# Fitting a minibinder to an aromatic, acid-fringed surface

The site on this YopX protein domain-containing protein from Flavobacteriales posed a mixed chemical problem. Its strands displayed aromatic rings beside small polar groups and carboxylates, while its loops offered exposed backbone, hydrophobic patches and more acids. A binder had to cover the nonpolar surface without leaving buried polar groups unpaired.

Target sequence: MKNTYKRMPEQIRIDYEDLTETKKVNIYTGGLYMDYKGEPFTGFAVGTDYASGKREVTWEQQYVKGEGIGWSIDYYNNGMIKNESLDIGATNVYFVEYDEEGNSLGDNFFAEDLLEELCEIIGEDPKNAKPLELN

Starting 72-residue minibinder: MSKKEYSEEFREYIKELAREVGAEFSEEDVDRVLDLFEKHNPYFDPNSLRGKINRGVRDALKGNIYLFLASR

Structure prediction before any mutation:
Amino acid sequence: MKNTYKRMPEQIRIDYEDLTETKKVNIYTGGLYMDYKGEPFTGFAVGTDYASGKREVTWEQQYVKGEGIGWSIDYYNNGMIKNESLDIGATNVYFVEYDEEGNSLGDNFFAEDLLEELCEIIGEDPKNAKPLELN
Amino acid sequence: MSKKEYSEEFREYIKELAREVGAEFSEEDVDRVLDLFEKHNPYFDPNSLRGKINRGVRDALKGNIYLFLASR
Repeated sequence: MKNTYKRMPEQIRIDYEDLTETKKVNIYTGGLYMDYKGEPFTGFAVGTDYASGKREVTWEQQYVKGEGIGWSIDYYNNGMIKNESLDIGATNVYFVEYDEEGNSLGDNFFAEDLLEELCEIIGEDPKNAKPLELN
Repeated sequence: MSKKEYSEEFREYIKELAREVGAEFSEEDVDRVLDLFEKHNPYFDPNSLRGKINRGVRDALKGNIYLFLASR
């Protein structure tokens, strides 16, 4: 089975290398806009670690209309989720970390007053801001 | 409350991002970009997330680098 995406799996996943980093900057956040095929990207960008010499998914980042908004996920080399965050650009709203066996090592909210607005923007249920049951 | 402290690794990362767009930054340039970055991202905590630099942070740093370059 291919890597099964756990957060908002219905959204499109595109290799980050297929996105276009624009020079357009959001004047409110300082963040760059990302395009896909000439349009502001909405979905998940997926990254790999070239330094390892192997093409494995090492991270995902959600985008909404070209901005990095929503879920940000890092993976261990074994393919298990290492951590997940809900972010608005550089502002972290929620964070959860896991060990290599999929056990939650704890979660925290930051800037918690932004959670409901963030979830409305990305189409997420705010109740999903909790650890996944990975094992 | 103490001012935000950025590691030397984080500051060097900003210089690496600047080099990607053709600029060689002094420490003063890094300071100006951090001023812009903090203005735009007041909730950012360099000591949270166990040092994770997600794409949102990267994109915001690089965007503020472009804003800084346009202003000088």

The binder met the target through helix 2, helix 3 and the loop between them. Each design was made from, and compared with, the best so far, called the incumbent. All structures, gains, losses and ties described here were computed rather than measured.

## 1. p.Leu49Ile

Binder Leu49, in the loop, rested against target Asn92 and Phe95. In the modelled complex, p.Leu49Ile bound about as favorably as the incumbent. Isoleucine kept both partners, suggesting that either branching pattern could cover this patch. Leucine was retained.

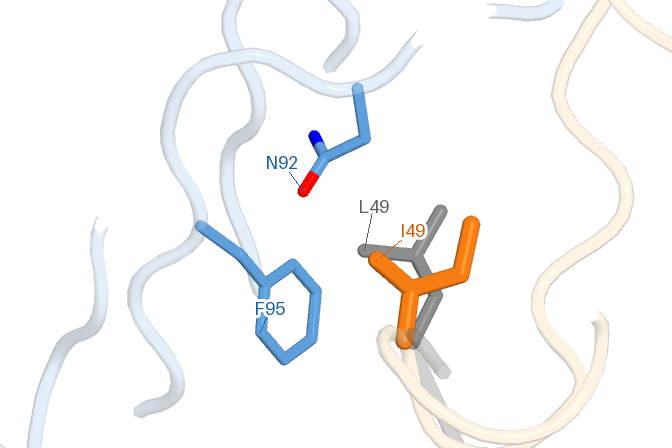
The p.Leu49Ile site, with the old side chain gray, the new one orange, and target Asn92 and Phe95 blue. Here and below, any dashes link polar atoms that lie close in one sampled model; only those that persist from model to model count as bonds in the text.

## 2. p.Arg55Trp

Binder Arg55, on helix 3, lay against target Tyr16, Trp59 and Gln61. With p.Arg55Trp, predicted binding went down. The variant could not be placed reliably, so one could only suspect that a rigid indole fitted these neighbors less well than flexible arginine.

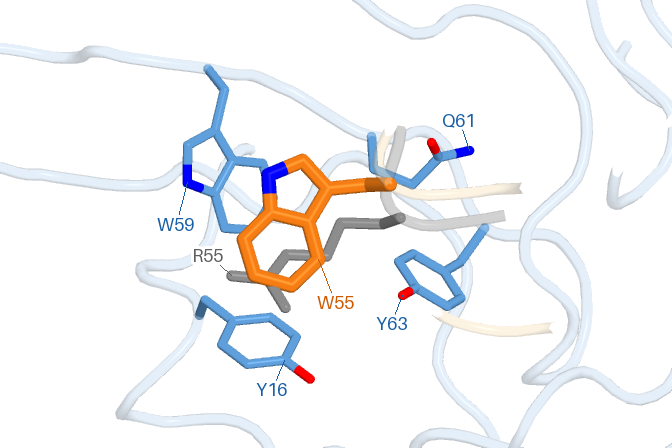
The p.Arg55Trp site with target Tyr16, Trp59, Gln61 and Tyr63.

## 3. p.Asp59Gln

Binder Asp59, on helix 3, sat near the like charge of target Glu21, hydrogen-bonded to Tyr63 and paired backbone to backbone with Leu32. In predicted binding, p.Asp59Gln underperformed the incumbent. Glutamine kept the target Tyr63 bond but not the Leu32 pairing, and binder Lys52, Asn54 and Arg55 lost some packing. These losses apparently outweighed any relief from repulsion.

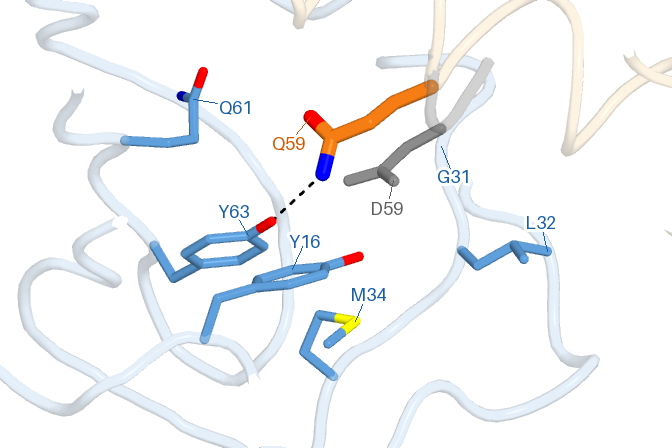
The p.Asp59Gln site with target Tyr16, Leu32, Gln61 and Tyr63.

## 4. p.Arg50Trp

In the binder's loop, Arg50 leaned on target Glu97 and formed a salt bridge with it. The p.Arg50Trp change badly hurt predicted binding. No trustworthy arrangement emerged, but exchanging a charge partner for a bulky neutral ring was a plausible cause.

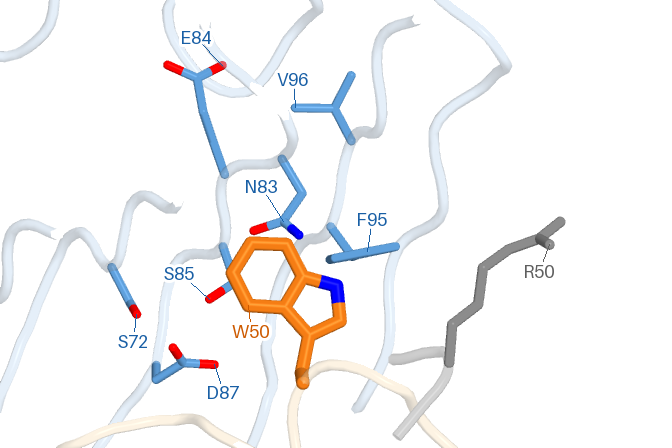
The p.Arg50Trp variant laid onto the incumbent's pose, near target Asn83, Ser85 and Phe95.

## 5. p.Asp59Trp

This mutation put a large ring in place of binder Asp59, the partner of target Leu32 and Tyr63. In the computed complex, p.Asp59Trp bound less favorably than the incumbent. Tryptophan touched target Thr29, Gly31, Leu32, Glu67 and Gly89 and hydrogen-bonded to the Leu32 backbone. However, the Tyr63 bond disappeared, as did binder Leu49's packing and Arg50's salt bridge. Accommodating the ring probably unsettled the loop.

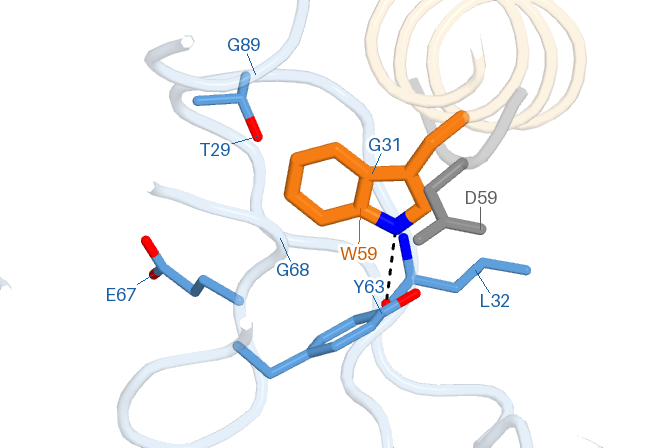
The p.Asp59Trp site with target Thr29, Leu32, Tyr63, Glu67 and Gly89.

## 6. p.Arg58Phe

From helix 3, binder Arg58 hydrogen-bonded to target Tyr16 and formed a salt bridge with Glu21. Expected binding fell with p.Arg58Phe. The resulting geometry was uncertain, though phenylalanine's inability to make either polar interaction offered a likely reason.

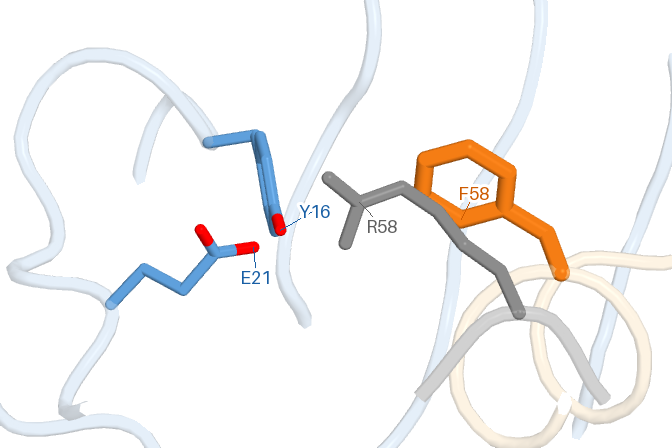
The p.Arg58Phe site with target Tyr16 and Glu21.

## 7. p.Asp59Tyr

Binder Asp59, still bonded to target Leu32 and Tyr63 in the incumbent, was replaced by tyrosine. The modelled binding of p.Asp59Tyr fell far short of the incumbent's, with no dependable structure to inspect. Glutamine, tryptophan and tyrosine were all larger than aspartate and uncharged, so size, charge or both might have mattered.

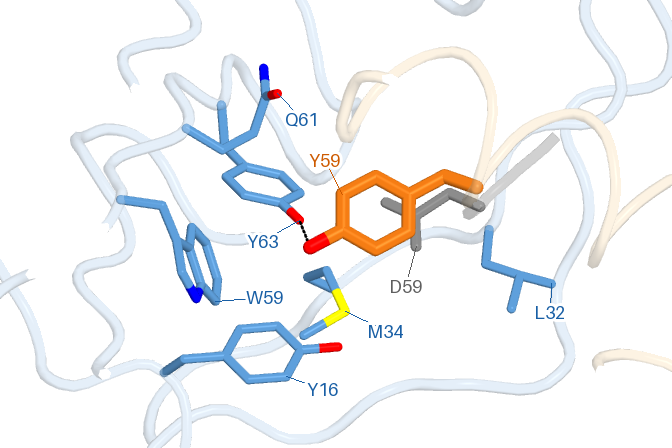
The p.Asp59Tyr site with target Tyr16, Leu32, Met34 and Tyr63.

## 8. p.Tyr43Arg

Binder Tyr43, in the loop, covered target Thr91, Ala111 and Leu114. The p.Tyr43Arg change helped predicted binding. Arginine stayed against target Ala111 and formed a salt bridge with Asp113, which probably more than repaid the reduced packing. This design became the incumbent.

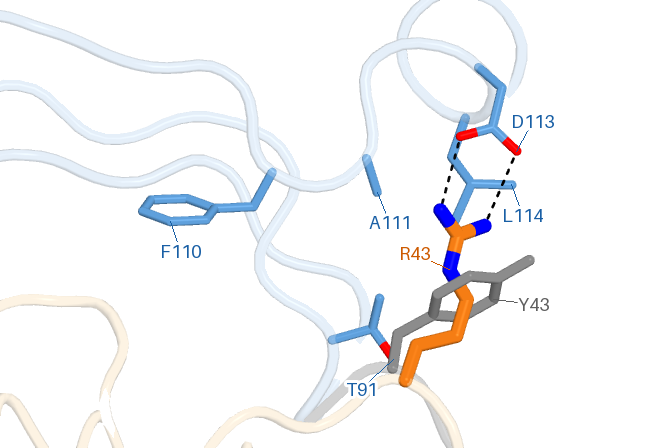
The p.Tyr43Arg site with target Thr91, Ala111, Asp113 and Leu114.

## 9. p.Arg55Phe

Binder Arg55 now made a backbone hydrogen bond to target Gln61, besides lying against Tyr16, Trp59 and Gln61. In the model, p.Arg55Phe bound less favorably than the incumbent. Phenylalanine kept the aromatic neighbors but lost Gln61, and backbone pairings with target Leu32 and Gly30 vanished. Together with the tryptophan result, this suggested that rings could not reproduce arginine's reach and polarity.

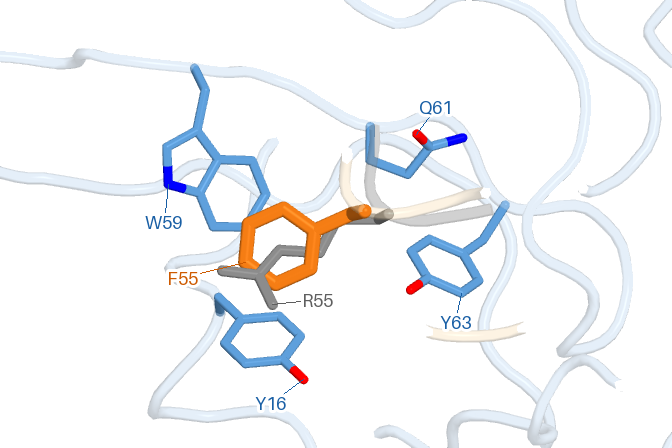
The p.Arg55Phe site with target Tyr16, Trp59, Gln61 and Tyr63.

## 10. p.Phe37Lys

On helix 2, binder Phe37 pressed against target Ala90. With p.Phe37Lys, computed binding dropped. Lysine found no lasting partner, presumably because alanine's methyl group suited a nonpolar ring and offered nothing to a charge.

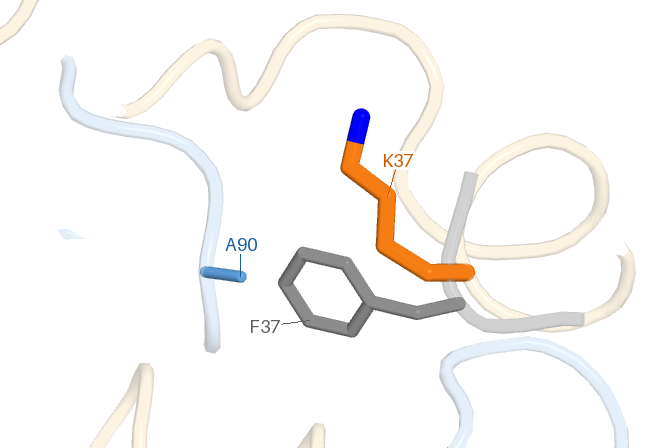
The p.Phe37Lys site with target Ala90.

## 11. p.His40Tyr

Binder His40, also on helix 2, contacted target Tyr28 and Thr29. The p.His40Tyr variant trailed the incumbent in predicted binding. Tyrosine lay against target Ile27, Thr29 and Gly30, but binder Asn41 lost its bond to the Thr29 backbone and binder Leu49 lost its packing. The larger ring may have displaced the adjoining loop.

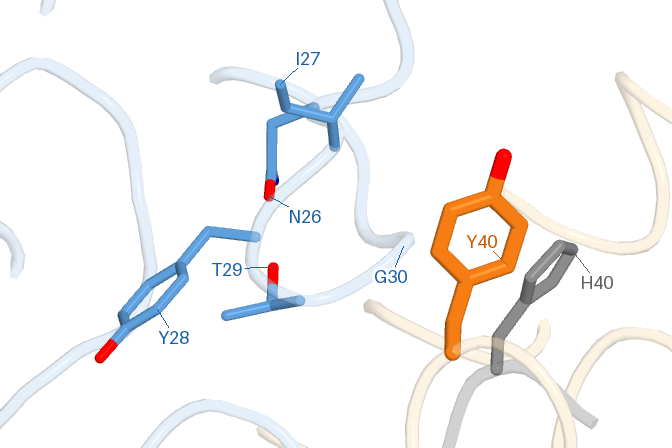
The p.His40Tyr site with target Ile27, Tyr28, Thr29 and Gly30.

## 12. p.Asn41Tyr

Binder Asn41, in the loop, hydrogen-bonded to the backbone of target Thr29 and touched Ala90. The p.Asn41Tyr change improved modelled binding. Tyrosine preserved both interactions and added packing against target Thr29 and Gly89, while hydrogen bonds appeared elsewhere to target Ser72, Gln61 and Gly30. Covering more surface without giving up the polar contact likely helped. The new incumbent carried Tyr41 alongside Arg43.

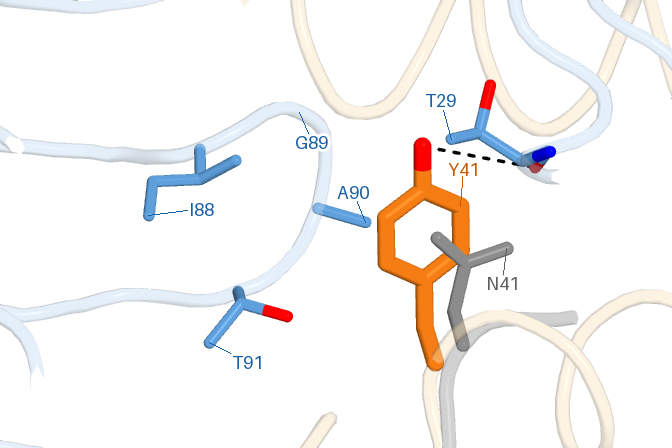
The p.Asn41Tyr site with target Thr29, Gly89 and Ala90.

## 13. p.Lys52Arg

From the loop, binder Lys52 hydrogen-bonded to target Ser72, Asn83 and Ser85, including the Ser72 backbone. In the predicted complex, p.Lys52Arg bound more favorably than the incumbent. Arginine kept this network, added a salt bridge with target Asp74 and lay against Asn83 and Phe95. Its longer reach and flat guanidinium group seemingly outweighed the loss of backbone pairings with target Leu32 and Gly30. This mutation was also carried forward.

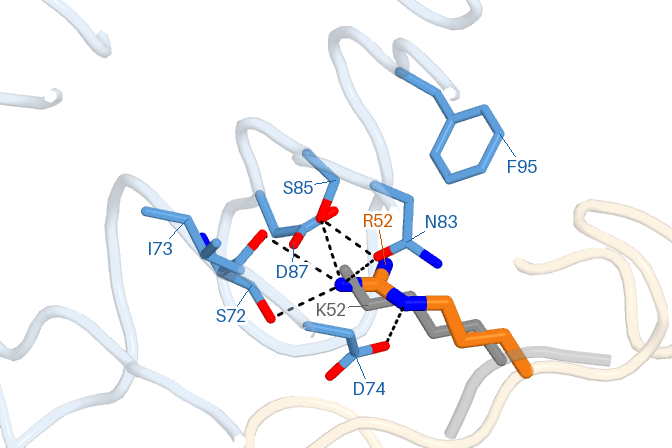
The p.Lys52Arg site with target Ser72, Asp74, Asn83, Ser85 and Phe95.

## 14. p.Leu67Arg

Binder Leu67, on helix 3, met target Val25. Predicted binding declined with p.Leu67Arg. Arginine still touched the valine, so the contacts did not explain the result; placing a charge on nonpolar surface may have carried a cost.

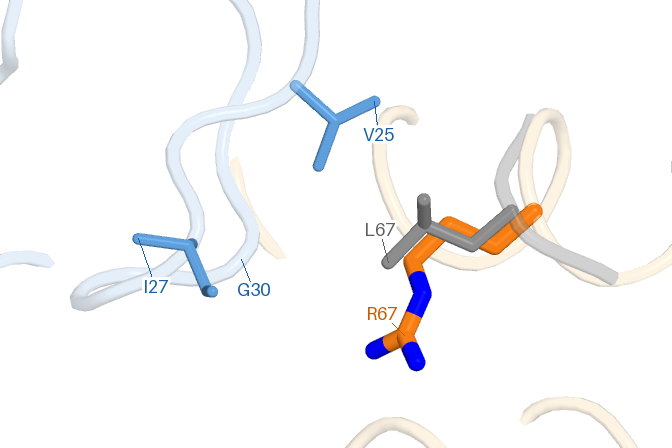
The p.Leu67Arg site with target Val25, Ile27 and Gly30.

## 15. p.Phe44Asp

In the loop, binder Phe44 helped enclose target Ala90. In computed binding, p.Phe44Asp greatly underperformed the incumbent. Its placement was unreliable, but a short carboxylate would probably have uncovered the alanine and been costly to remove from water.

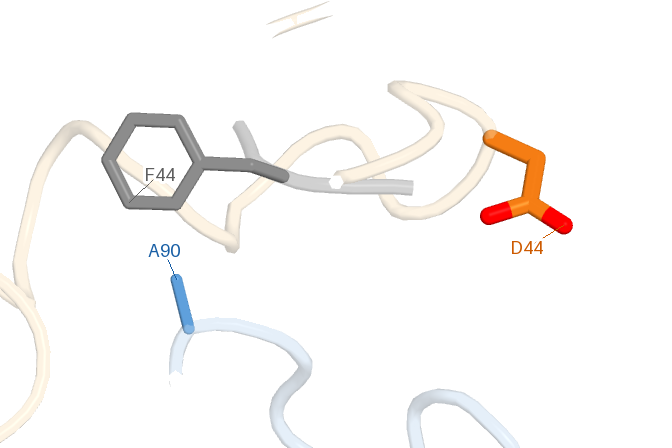
The p.Phe44Asp variant laid onto the incumbent's pose, beside target Ala90.

## 16. p.Leu49Asp

Binder Leu49 by now touched target Phe110 as well as Asn92 and Phe95. The p.Leu49Asp change hurt expected binding. Aspartate made no persistent contact, although backbone pairings formed elsewhere. Since isoleucine had been tolerated, hydrophobicity seemed more important here than exact shape.

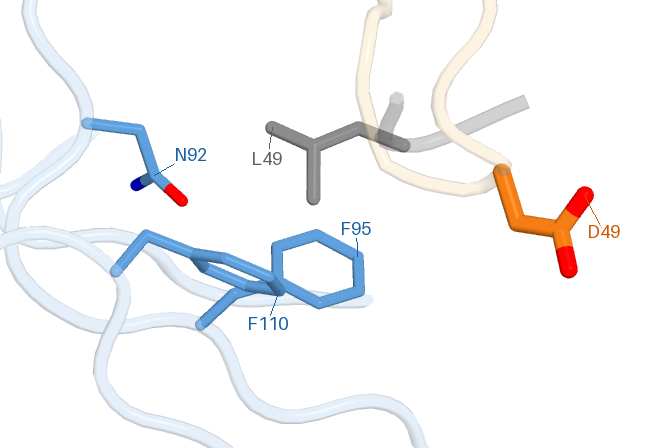
The p.Leu49Asp site with target Asn92, Phe95 and Phe110.

## 17. p.Ala60Val

Binder Ala60, on helix 3, only grazed target Gly30 and Ala90. In the model, p.Ala60Val bound about as favorably as the incumbent. Valine additionally brushed target Thr29, Gly31 and Gly89, while binder Arg50 traded its salt bridge for packing against target Asn92 and Phe110. Gains and losses may have cancelled, and alanine stayed.

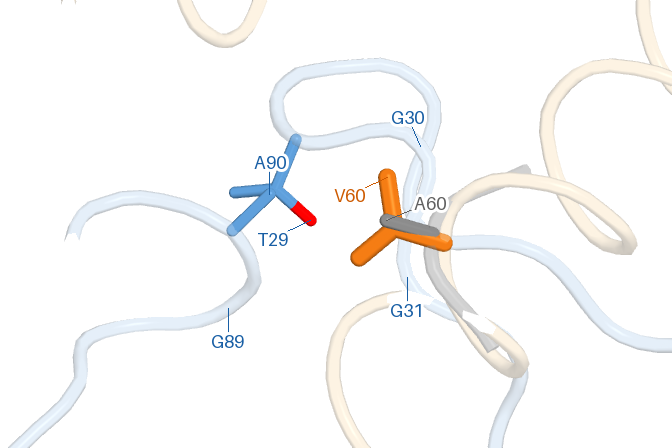
The p.Ala60Val site with target Thr29, Gly30, Gly31, Gly89 and Ala90.

## The resulting binder and the target's preferences

The best design was p.Tyr43Arg + p.Asn41Tyr + p.Lys52Arg. It was predicted to bind far better than the start, with a confidently modelled interface.

Final sequence: MSKKEYSEEFREYIKELAREVGAEFSEEDVDRVLDLFEKHYPRFDPNSLRGRINRGVRDALKGNIYLFLASR

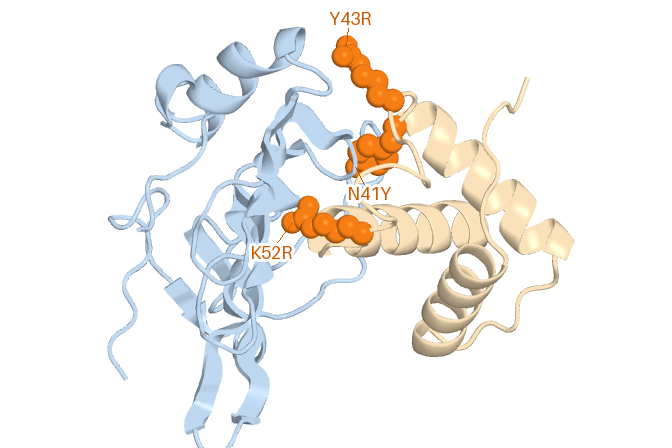
The final complex, with the target pale blue, the binder pale orange and the mutated side chains as orange spheres.

The predictions favored loop side chains that kept an existing contact while reaching a further partner: binder Arg43 for target Asp113, binder Arg52 for target Asp74 and its polar neighbors, and binder Tyr41 for target Thr29, Gly89 and Ala90.

They also favored hydrophobic cover, with binder Phe37 and Phe44 on target Ala90, leucine or isoleucine at binder position 49 against target Phe95, and binder Leu67 on target Val25. Among the binder's polar residues, they supported keeping His40, the arginines at 50, 55 and 58, and Asp59 despite its acidic neighbor.

What the models disfavored was putting charges on the hydrophobic patches, replacing interface arginines with aromatic rings, and enlarging binder positions 40 or 59, where even added local contact came with losses elsewhere.